An exposed leucine, on a helix between an aspartate and a glutamate, marks this site on the target, a peptidase C14 caspase domain-containing protein from Pseudomonadota. The binder is an antibody Fv. Every structure and outcome here is a computed prediction, and none comes from an assay.

Target: MAVKAVFVGIDRYLDPAIPELSGARRDAMALWALFTDTIEGLAARRLVDEEATHSQVSDAILGTLEDAQADELIVIIFAGHGSPDGRLLLSDTDATDLGNHQNLRGQSAAGMLERLL

Starting antibody: VH: QVQLVQSGAEVKKPGSSVKVSCKASGGKFIVSVFSWVRQAPGQGLEWMGGIKIFFGTTNYAQKFQGRVTITADESTSTAYMELSSLRSEDTAVYYCARYKFHPPSDSGPVTLTIDIWGQGTTVTVSS VL: QSALTQPASVSASPGQSITISCTGTSSDIGYGNYVSWYQQHPGKAPKLLIFDVSKRPSGVSHRFSGSKSGNTASLTISGLQAEDEADYYCSSLNSDYQQVFGTGTKVTVL

The predicted pose of the binder on its target:
Amino acid sequence: MAVKAVFVGIDRYLDPAIPELSGARRDAMALWALFTDTIEGLAARRLVDEEATHSQVSDAILGTLEDAQADELIVIIFAGHGSPDGRLLLSDTDATDLGNHQNLRGQSAAGMLERLL
Amino acid sequence: QVQLVQSGAEVKKPGSSVKVSCKASGGKFIVSVFSWVRQAPGQGLEWMGGIKIFFGTTNYAQKFQGRVTITADESTSTAYMELSSLRSEDTAVYYCARYKFHPPSDSGPVTLTIDIWGQGTTVTVSS
Amino acid sequence: QSALTQPASVSASPGQSITISCTGTSSDIGYGNYVSWYQQHPGKAPKLLIFDVSKRPSGVSHRFSGSKSGNTASLTISGLQAEDEADYYCSSLNSDYQQVFGTGTKVTVL
């Protein structure tokens, strides 16, 4: 069984109003390393800190889904901040836009699952 | 495999609007990214804007901001481009185009390239 | 959005090689931006020739090659043939996630 994965880990955000985390990058890299070491034929993308912009994360997810076969396992792992309404904060998220419900639309884990189902 | 079939030619008066459709067959519409590109007679290719279907996000060229609207209907696998306040210089062939993702094997960014084009829709704006 | 600059035309005899330049700003085509090339015959939609600076899609002749240095990309057509007579466009997805096209080059086979 082939596995395709995207690992996202963000401790540092461009907007200083978003508090820095101390373990999200490490956790994402550890899981990436574990999957890479234990899963034969893994196709994976890893995005940490400044790499994990809205554009790059969305493109990594879409590219992974475009290539996916019906019998493949897709794993998307996010370690970082979430907003109170369940949206995932990305490295280029503007803290002043967090109160605006249009920011990061479609990026919540629940929203992605709802679109895929 | 993937095909993009556009709506037919249109003749419009200045000040009106045009809405061009682009029906996709094959592939995975919900994860697709589309662009609209036009070409005036004897001129080059000009990007107008695009849409990421899955996220519902649009991006428009500054020149067309406020006049162009790009939408999609998942139930019919159809993308749309509407251009308002038409002028004679909007006379062109309008193409829809789909991106292909090119994930690098390791640490490079995912890249996108337009790989499939519709047949084009001629829009003529004249009085 | 400014267009990427290409020569208006290039011509050569069959069997010769030509190179088409494509130049823009660092934000449009510079370091970190990937370039694609398209061929367009009269009355037809464009066709992808080169993606990611130098890669060929399946079915595109190895006579087409691409490169980039700084803010200038190049398309080389070796072993020029009559069917290569067409318009050629470079394009880049720039730093602002905007698709920028080149001004286009008409290739004439003498």

Numbering runs sequentially along each chain. At the start, heavy-chain F54, F55 and F101 surround that leucine, target L62. Heavy-chain K52 pairs with target D59, and heavy-chain E74 with target R115. Each design is compared with the parent sequence, the best so far, and its swaps are kept only if it improves on it.

Q: What happens with heavy-chain F55S and F101T?

A: They are expected to hurt badly, and no reliable pose emerges. In the parent, both rings lie against target L62, with F101 also covering target D59, G63 and E66. Small polar side chains probably cannot replace that cover.

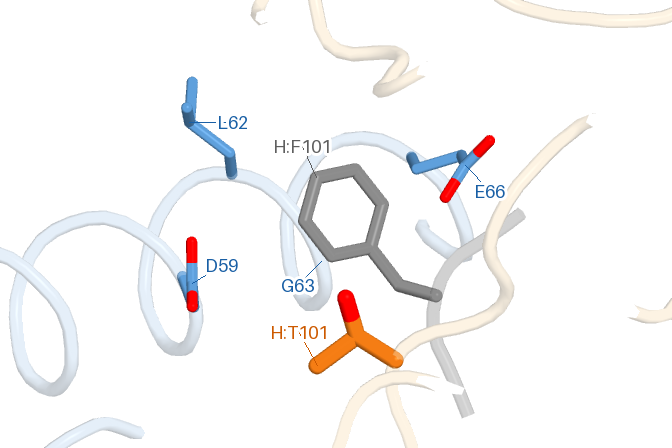
Heavy-chain F101T near target D59, L62 and E66, with the old side chain gray, the new one orange and target residues blue. Dashes in these pictures mark polar contacts in a single prediction; only those that persist from model to model count as bonds in the text.

Q: What about heavy-chain V31F, F101R and S107W?

A: Binding is less likely, by the model. Heavy-chain F31 adds target L116, W107 reaches target W32 and R46, and R101 forms a salt bridge with target E66. But position 101 leaves target D59, and heavy-chain K28 loses hydrogen bonds to the target backbone. The losses may outweigh the gains.

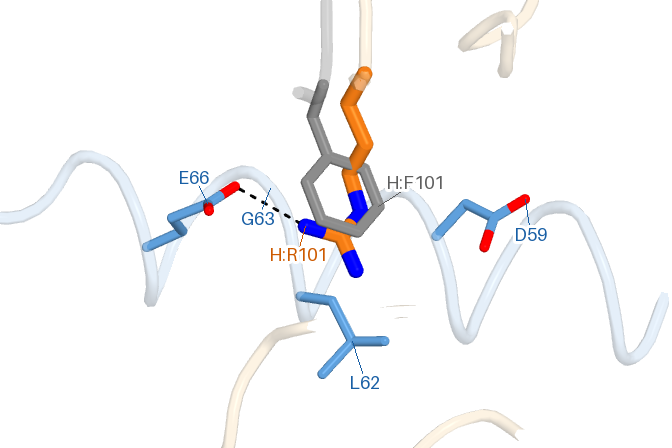
Heavy-chain F101R beside target D59, L62, G63 and E66.

Q: How do heavy-chain F54I, F55Q and D106R fare?

A: The design is far less likely to bind, by the model, and cannot be placed with confidence. Heavy-chain F54 normally nestles among target L62, M112, R115 and L116, whereas D106 only grazes target R45. Losing the neighbouring rings is the likelier cause.

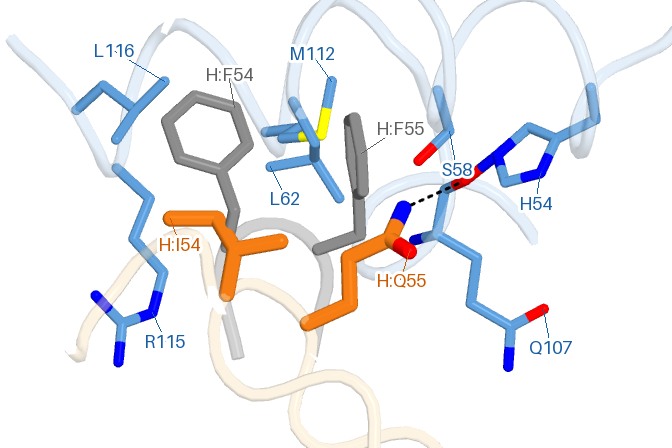
Heavy-chain F54I and F55Q with target S58, L62, M112 and R115.

Q: And heavy-chain K52R and F54Q with light-chain Y97D?

A: These are expected to hurt greatly, leaving the pose uncertain. Glutamine puts a polar group where heavy-chain F54 meets a greasy patch, and the other swaps alter partners of target D59. The blame cannot be divided.

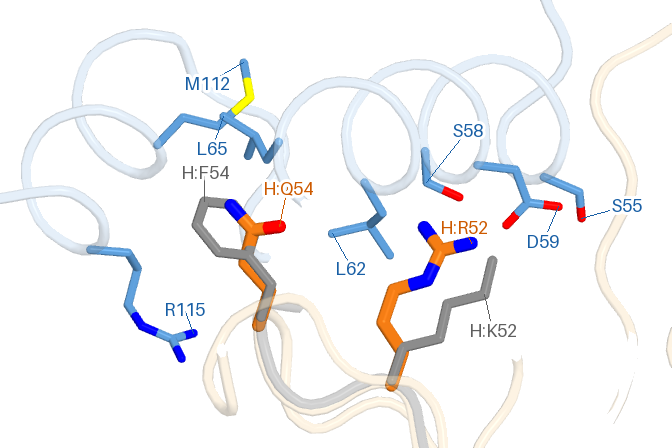
Heavy-chain F54Q and K52R, laid onto the parent's pose, near target D59, L62 and R115.

Q: What do heavy-chain K100Y and P103R do?

A: They are expected to hurt. Position 100 still only skims target E66. R103 pairs with target D67 but sits near the positive target R45, which may repel it. Heavy-chain F55 also slips off target Q107, and F101 off target D59.

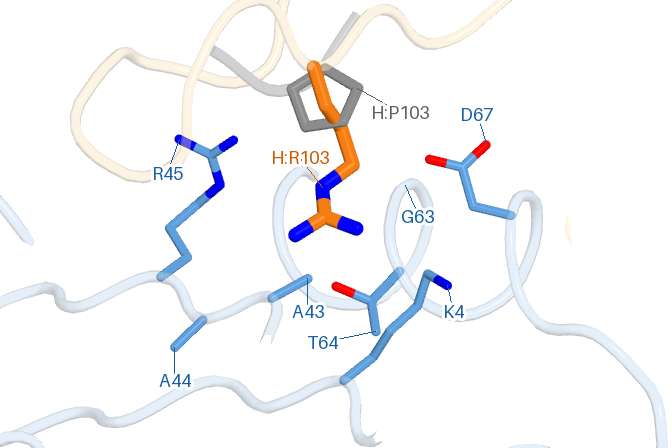
Heavy-chain P103R near target R45, G63 and D67.

Q: What comes of heavy-chain P103L with light-chain Y97D?

A: The pair is expected to help, and both swaps enter the parent sequence. Where proline hardly reaches target D67, leucine rests against target R45, G63 and D67, plausibly filling space without adding charge. Heavy-chain R98 gains a salt bridge to target E66, and the P104 backbone bonds to target R45. Light-chain D97 hydrogen-bonds to target S55 but lies near the like-charged target D59, a mixed trade.

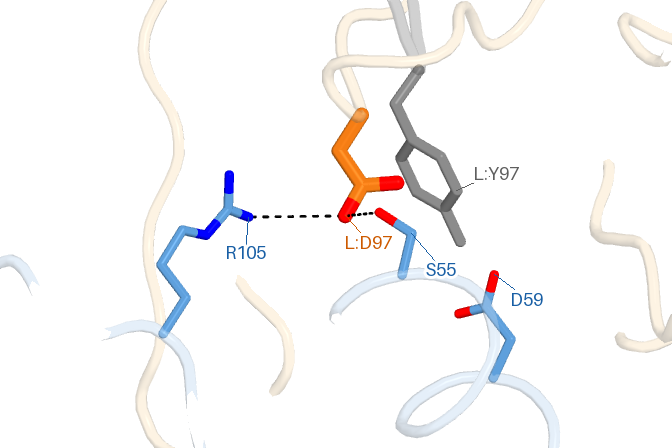
Light-chain Y97D with target S55, D59 and R105.

Q: What follows from heavy-chain F54Y, F101T and D106Q?

A: Predicted binding is about the same. Y54 keeps target L62 and L65 but gives up target M112, R115 and L116. T101 covers less of the helix but hydrogen-bonds to target E66, and Q106 stays peripheral. New salt bridges from heavy-chain K100 to target E66 and D67 may compensate. Since F101T is tolerated here, F55S becomes the main suspect in the first design.

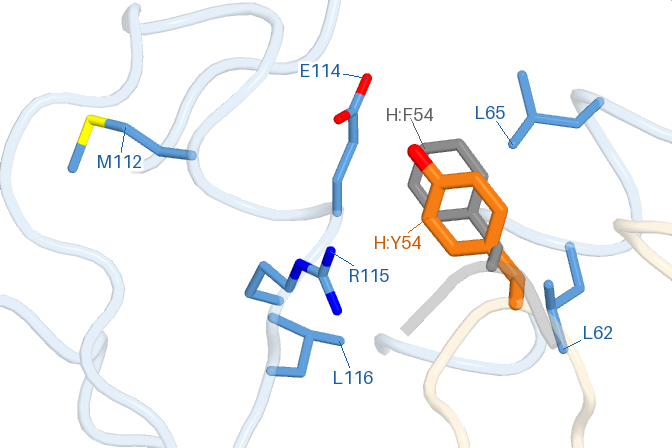
Heavy-chain F54Y among target L62, L65, M112 and R115.

Q: How about heavy-chain F101L and L112D?

A: By the model, binding becomes much less likely, with no dependable pose. Heavy-chain L112 leans on target D59 in the parent, so aspartate would probably set acid against acid. Losing the F101 ring may add to the cost.

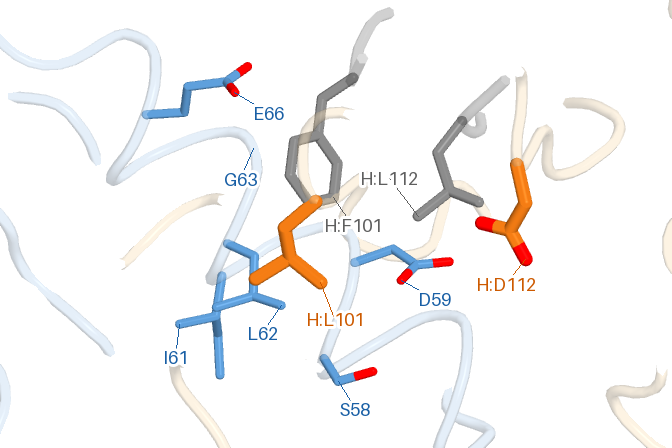
Heavy-chain F101L and L112D, laid onto the parent's pose, near target D59, L62 and E66.

Q: What about heavy-chain V33I with light-chain N33D and D97Y?

A: Little change is expected. Heavy-chain I33 reaches target L62, while light-chain D33 stays off the target. The restored tyrosine again lies against target S55 and D59, but heavy-chain R98 loses its bridge to target E66. Gains and losses seem to cancel.

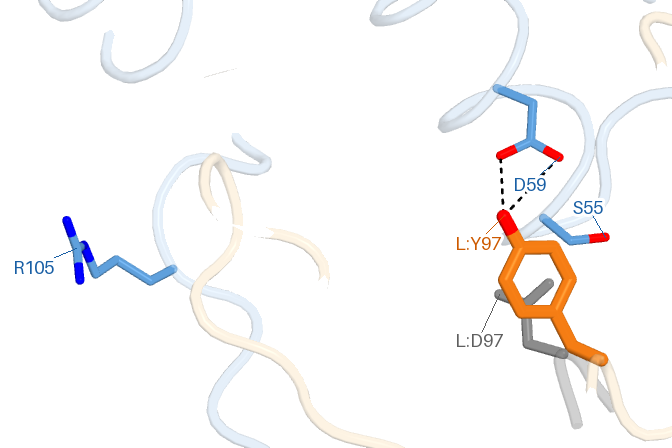
Light-chain D97Y with target S55, D59 and R105.

Q: What do heavy-chain V31I and V33Y with light-chain S95I bring?

A: This design is more likely to bind, by the model, and becomes the parent sequence. Heavy-chain I31 keeps target L65 and E66 but leaves target L62, and neither other new residue touches the target steadily. Heavy-chain K100 and the F101 backbone engage target E66 as heavy-chain K28 lets go. Direct contacts do not explain the gain; a change in loop shape might.

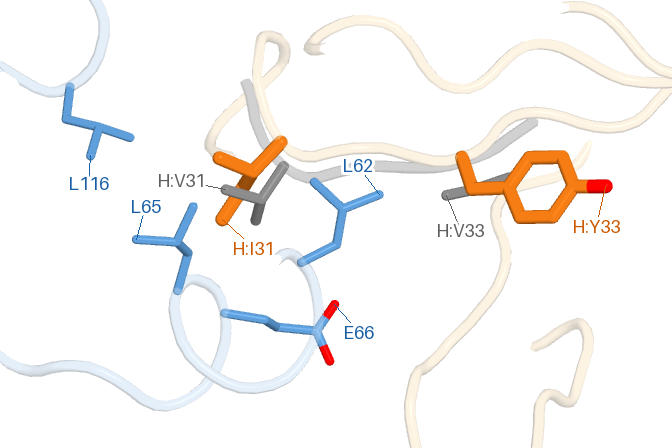
Heavy-chain V31I and V33Y with target L62, L65, E66 and L116.

Q: How do heavy-chain I30D, F101R and P104Q compare?

A: They are expected to hurt. D30 loses isoleucine's contact with target R115, and Q104 trades proline's fit against target R45 for a backbone hydrogen bond. R101 bridges to target D59 and E66, but heavy-chain K100 loses its own bridge. The new charge pairs apparently do not repay the losses.

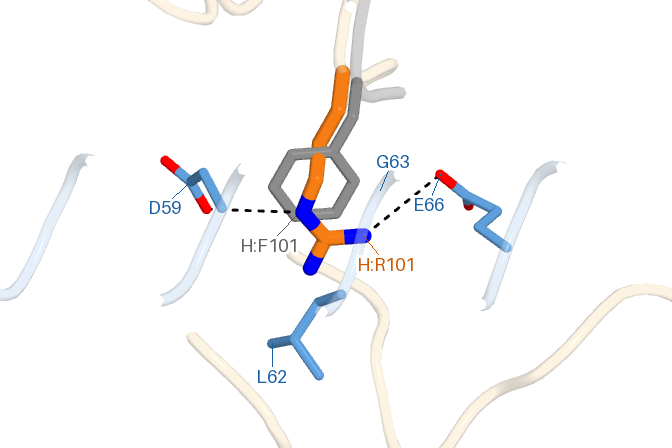
Heavy-chain F101R beside target D59, L62, G63 and E66.

Q: And heavy-chain Y33I, G56E and F101V?

A: The prediction hardly moves. Valine keeps only target G63 of the surface that the ring covers. I33 meets target L62 and E56 pairs with target R105 and R115, perhaps making up the difference.

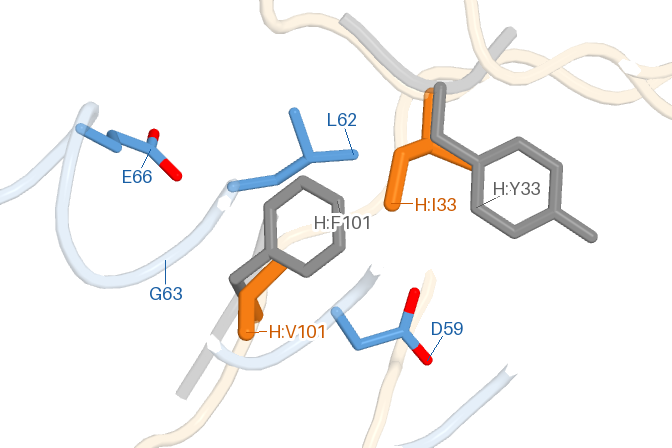
Heavy-chain F101V and Y33I near target D59, L62, G63 and E66.

Q: What if heavy-chain Y33I comes with heavy-chain D106P?

A: The model makes binding far less likely. I33 again meets target L62, and P106 only brushes target A44 and R45. Elsewhere, heavy-chain K52, F55 and K100 lose contact with target L62, I61 and E66 respectively. Isoleucine at 33 is tolerated in other designs, so proline may be distorting CDR-H3.

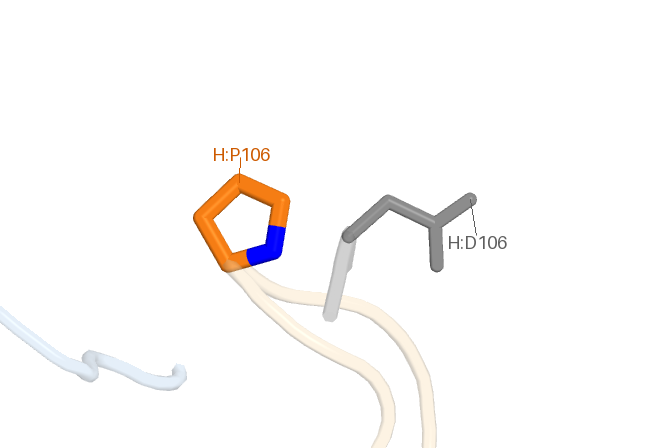
Heavy-chain D106P, with the old binder laid onto the new pose and no target residue close enough to draw.

Q: What happens with heavy-chain G56E, S107T and D115L?

A: No real difference is expected. E56 adds a salt bridge to target R115, while T107 and L115 have no lasting hold on the target. The new pair may only just repay the cost of shedding water.

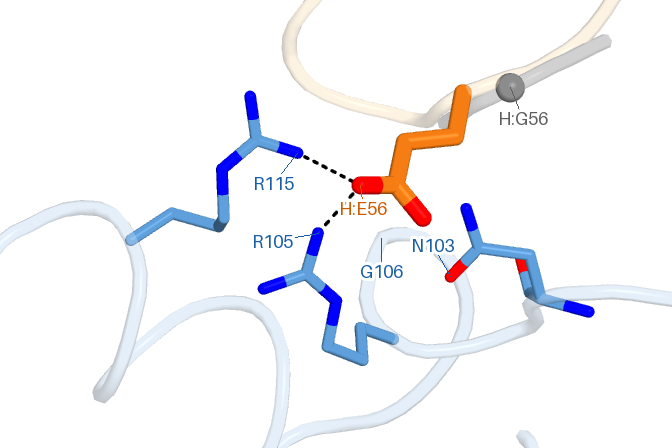
Heavy-chain G56E near target R105 and R115.

Q: How do heavy-chain F54W and L112F fare?

A: Binding is about as likely as before, by the model. Tryptophan lies against target L65 and R115, giving up target L62, M112 and L116. F112 rests on target D59 as leucine does. The extra bulk seems to fit without adding value.

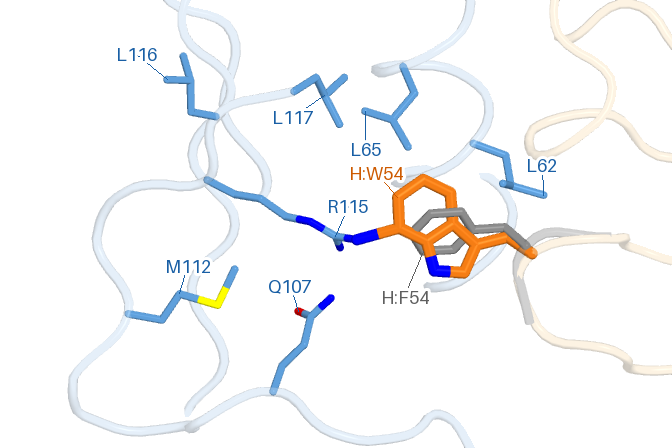
Heavy-chain F54W among target L62, L65, M112 and R115.

Q: What about heavy-chain I30S with light-chain D97Y?

A: Together they are expected neither to help nor to hurt. Serine nearly loses touch with target R115, while tyrosine regains its contact and hydrogen bond with target D59. The effects may offset each other, or both may be small.

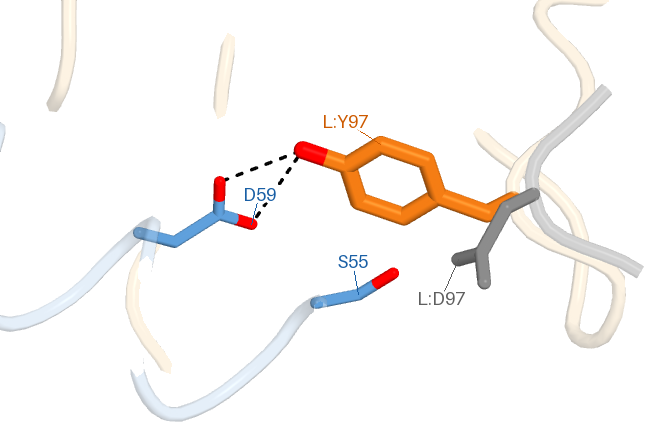
Light-chain D97Y with target S55 and D59.

The best design overall carries heavy-chain V31I, V33Y and P103L with light-chain S95I and Y97D. By the model, it is far more likely to bind than the start, though its interface is predicted with only moderate confidence.

Final antibody: VH: QVQLVQSGAEVKKPGSSVKVSCKASGGKFIISYFSWVRQAPGQGLEWMGGIKIFFGTTNYAQKFQGRVTITADESTSTAYMELSSLRSEDTAVYYCARYKFHLPSDSGPVTLTIDIWGQGTTVTVSS VL: QSALTQPASVSASPGQSITISCTGTSSDIGYGNYVSWYQQHPGKAPKLLIFDVSKRPSGVSHRFSGSKSGNTASLTISGLQAEDEADYYCSSLNIDDQQVFGTGTKVTVL

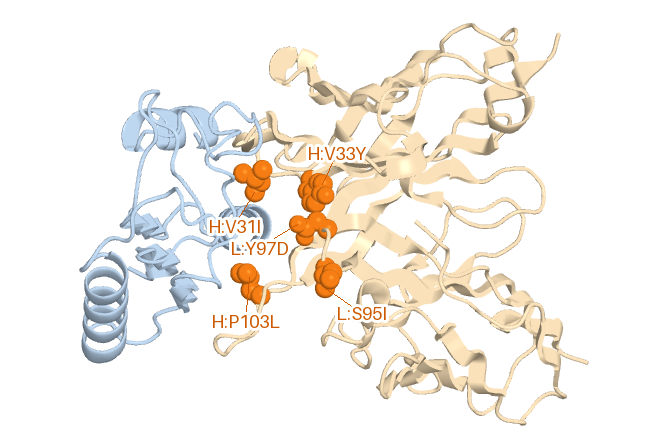
The final complex, with the target pale blue, the binder pale orange and side chains that differ from the start as orange spheres.

The predictions favor hydrophobic cover around target L62: an aromatic ring at heavy-chain 54 and phenylalanine at 55. Phenylalanine also suits heavy-chain 101, where threonine and valine are tolerated alongside other swaps, but both arginine designs fare worse. Around this core, they favor heavy-chain K52 and K100 facing target D59 and E66, heavy-chain E74 facing target R115, and nonpolar side chains at heavy-chain 31, 103 and 112. Light-chain 97 accepts tyrosine or aspartate.

Because the swaps come in groups, the warnings are inferences. The predictions argue against replacing the heavy-chain 54 and 55 rings with nonaromatic polar residues, and against an acid at heavy-chain 112, arginine at 103 or proline at 106. An added salt bridge is no guarantee of better predicted binding.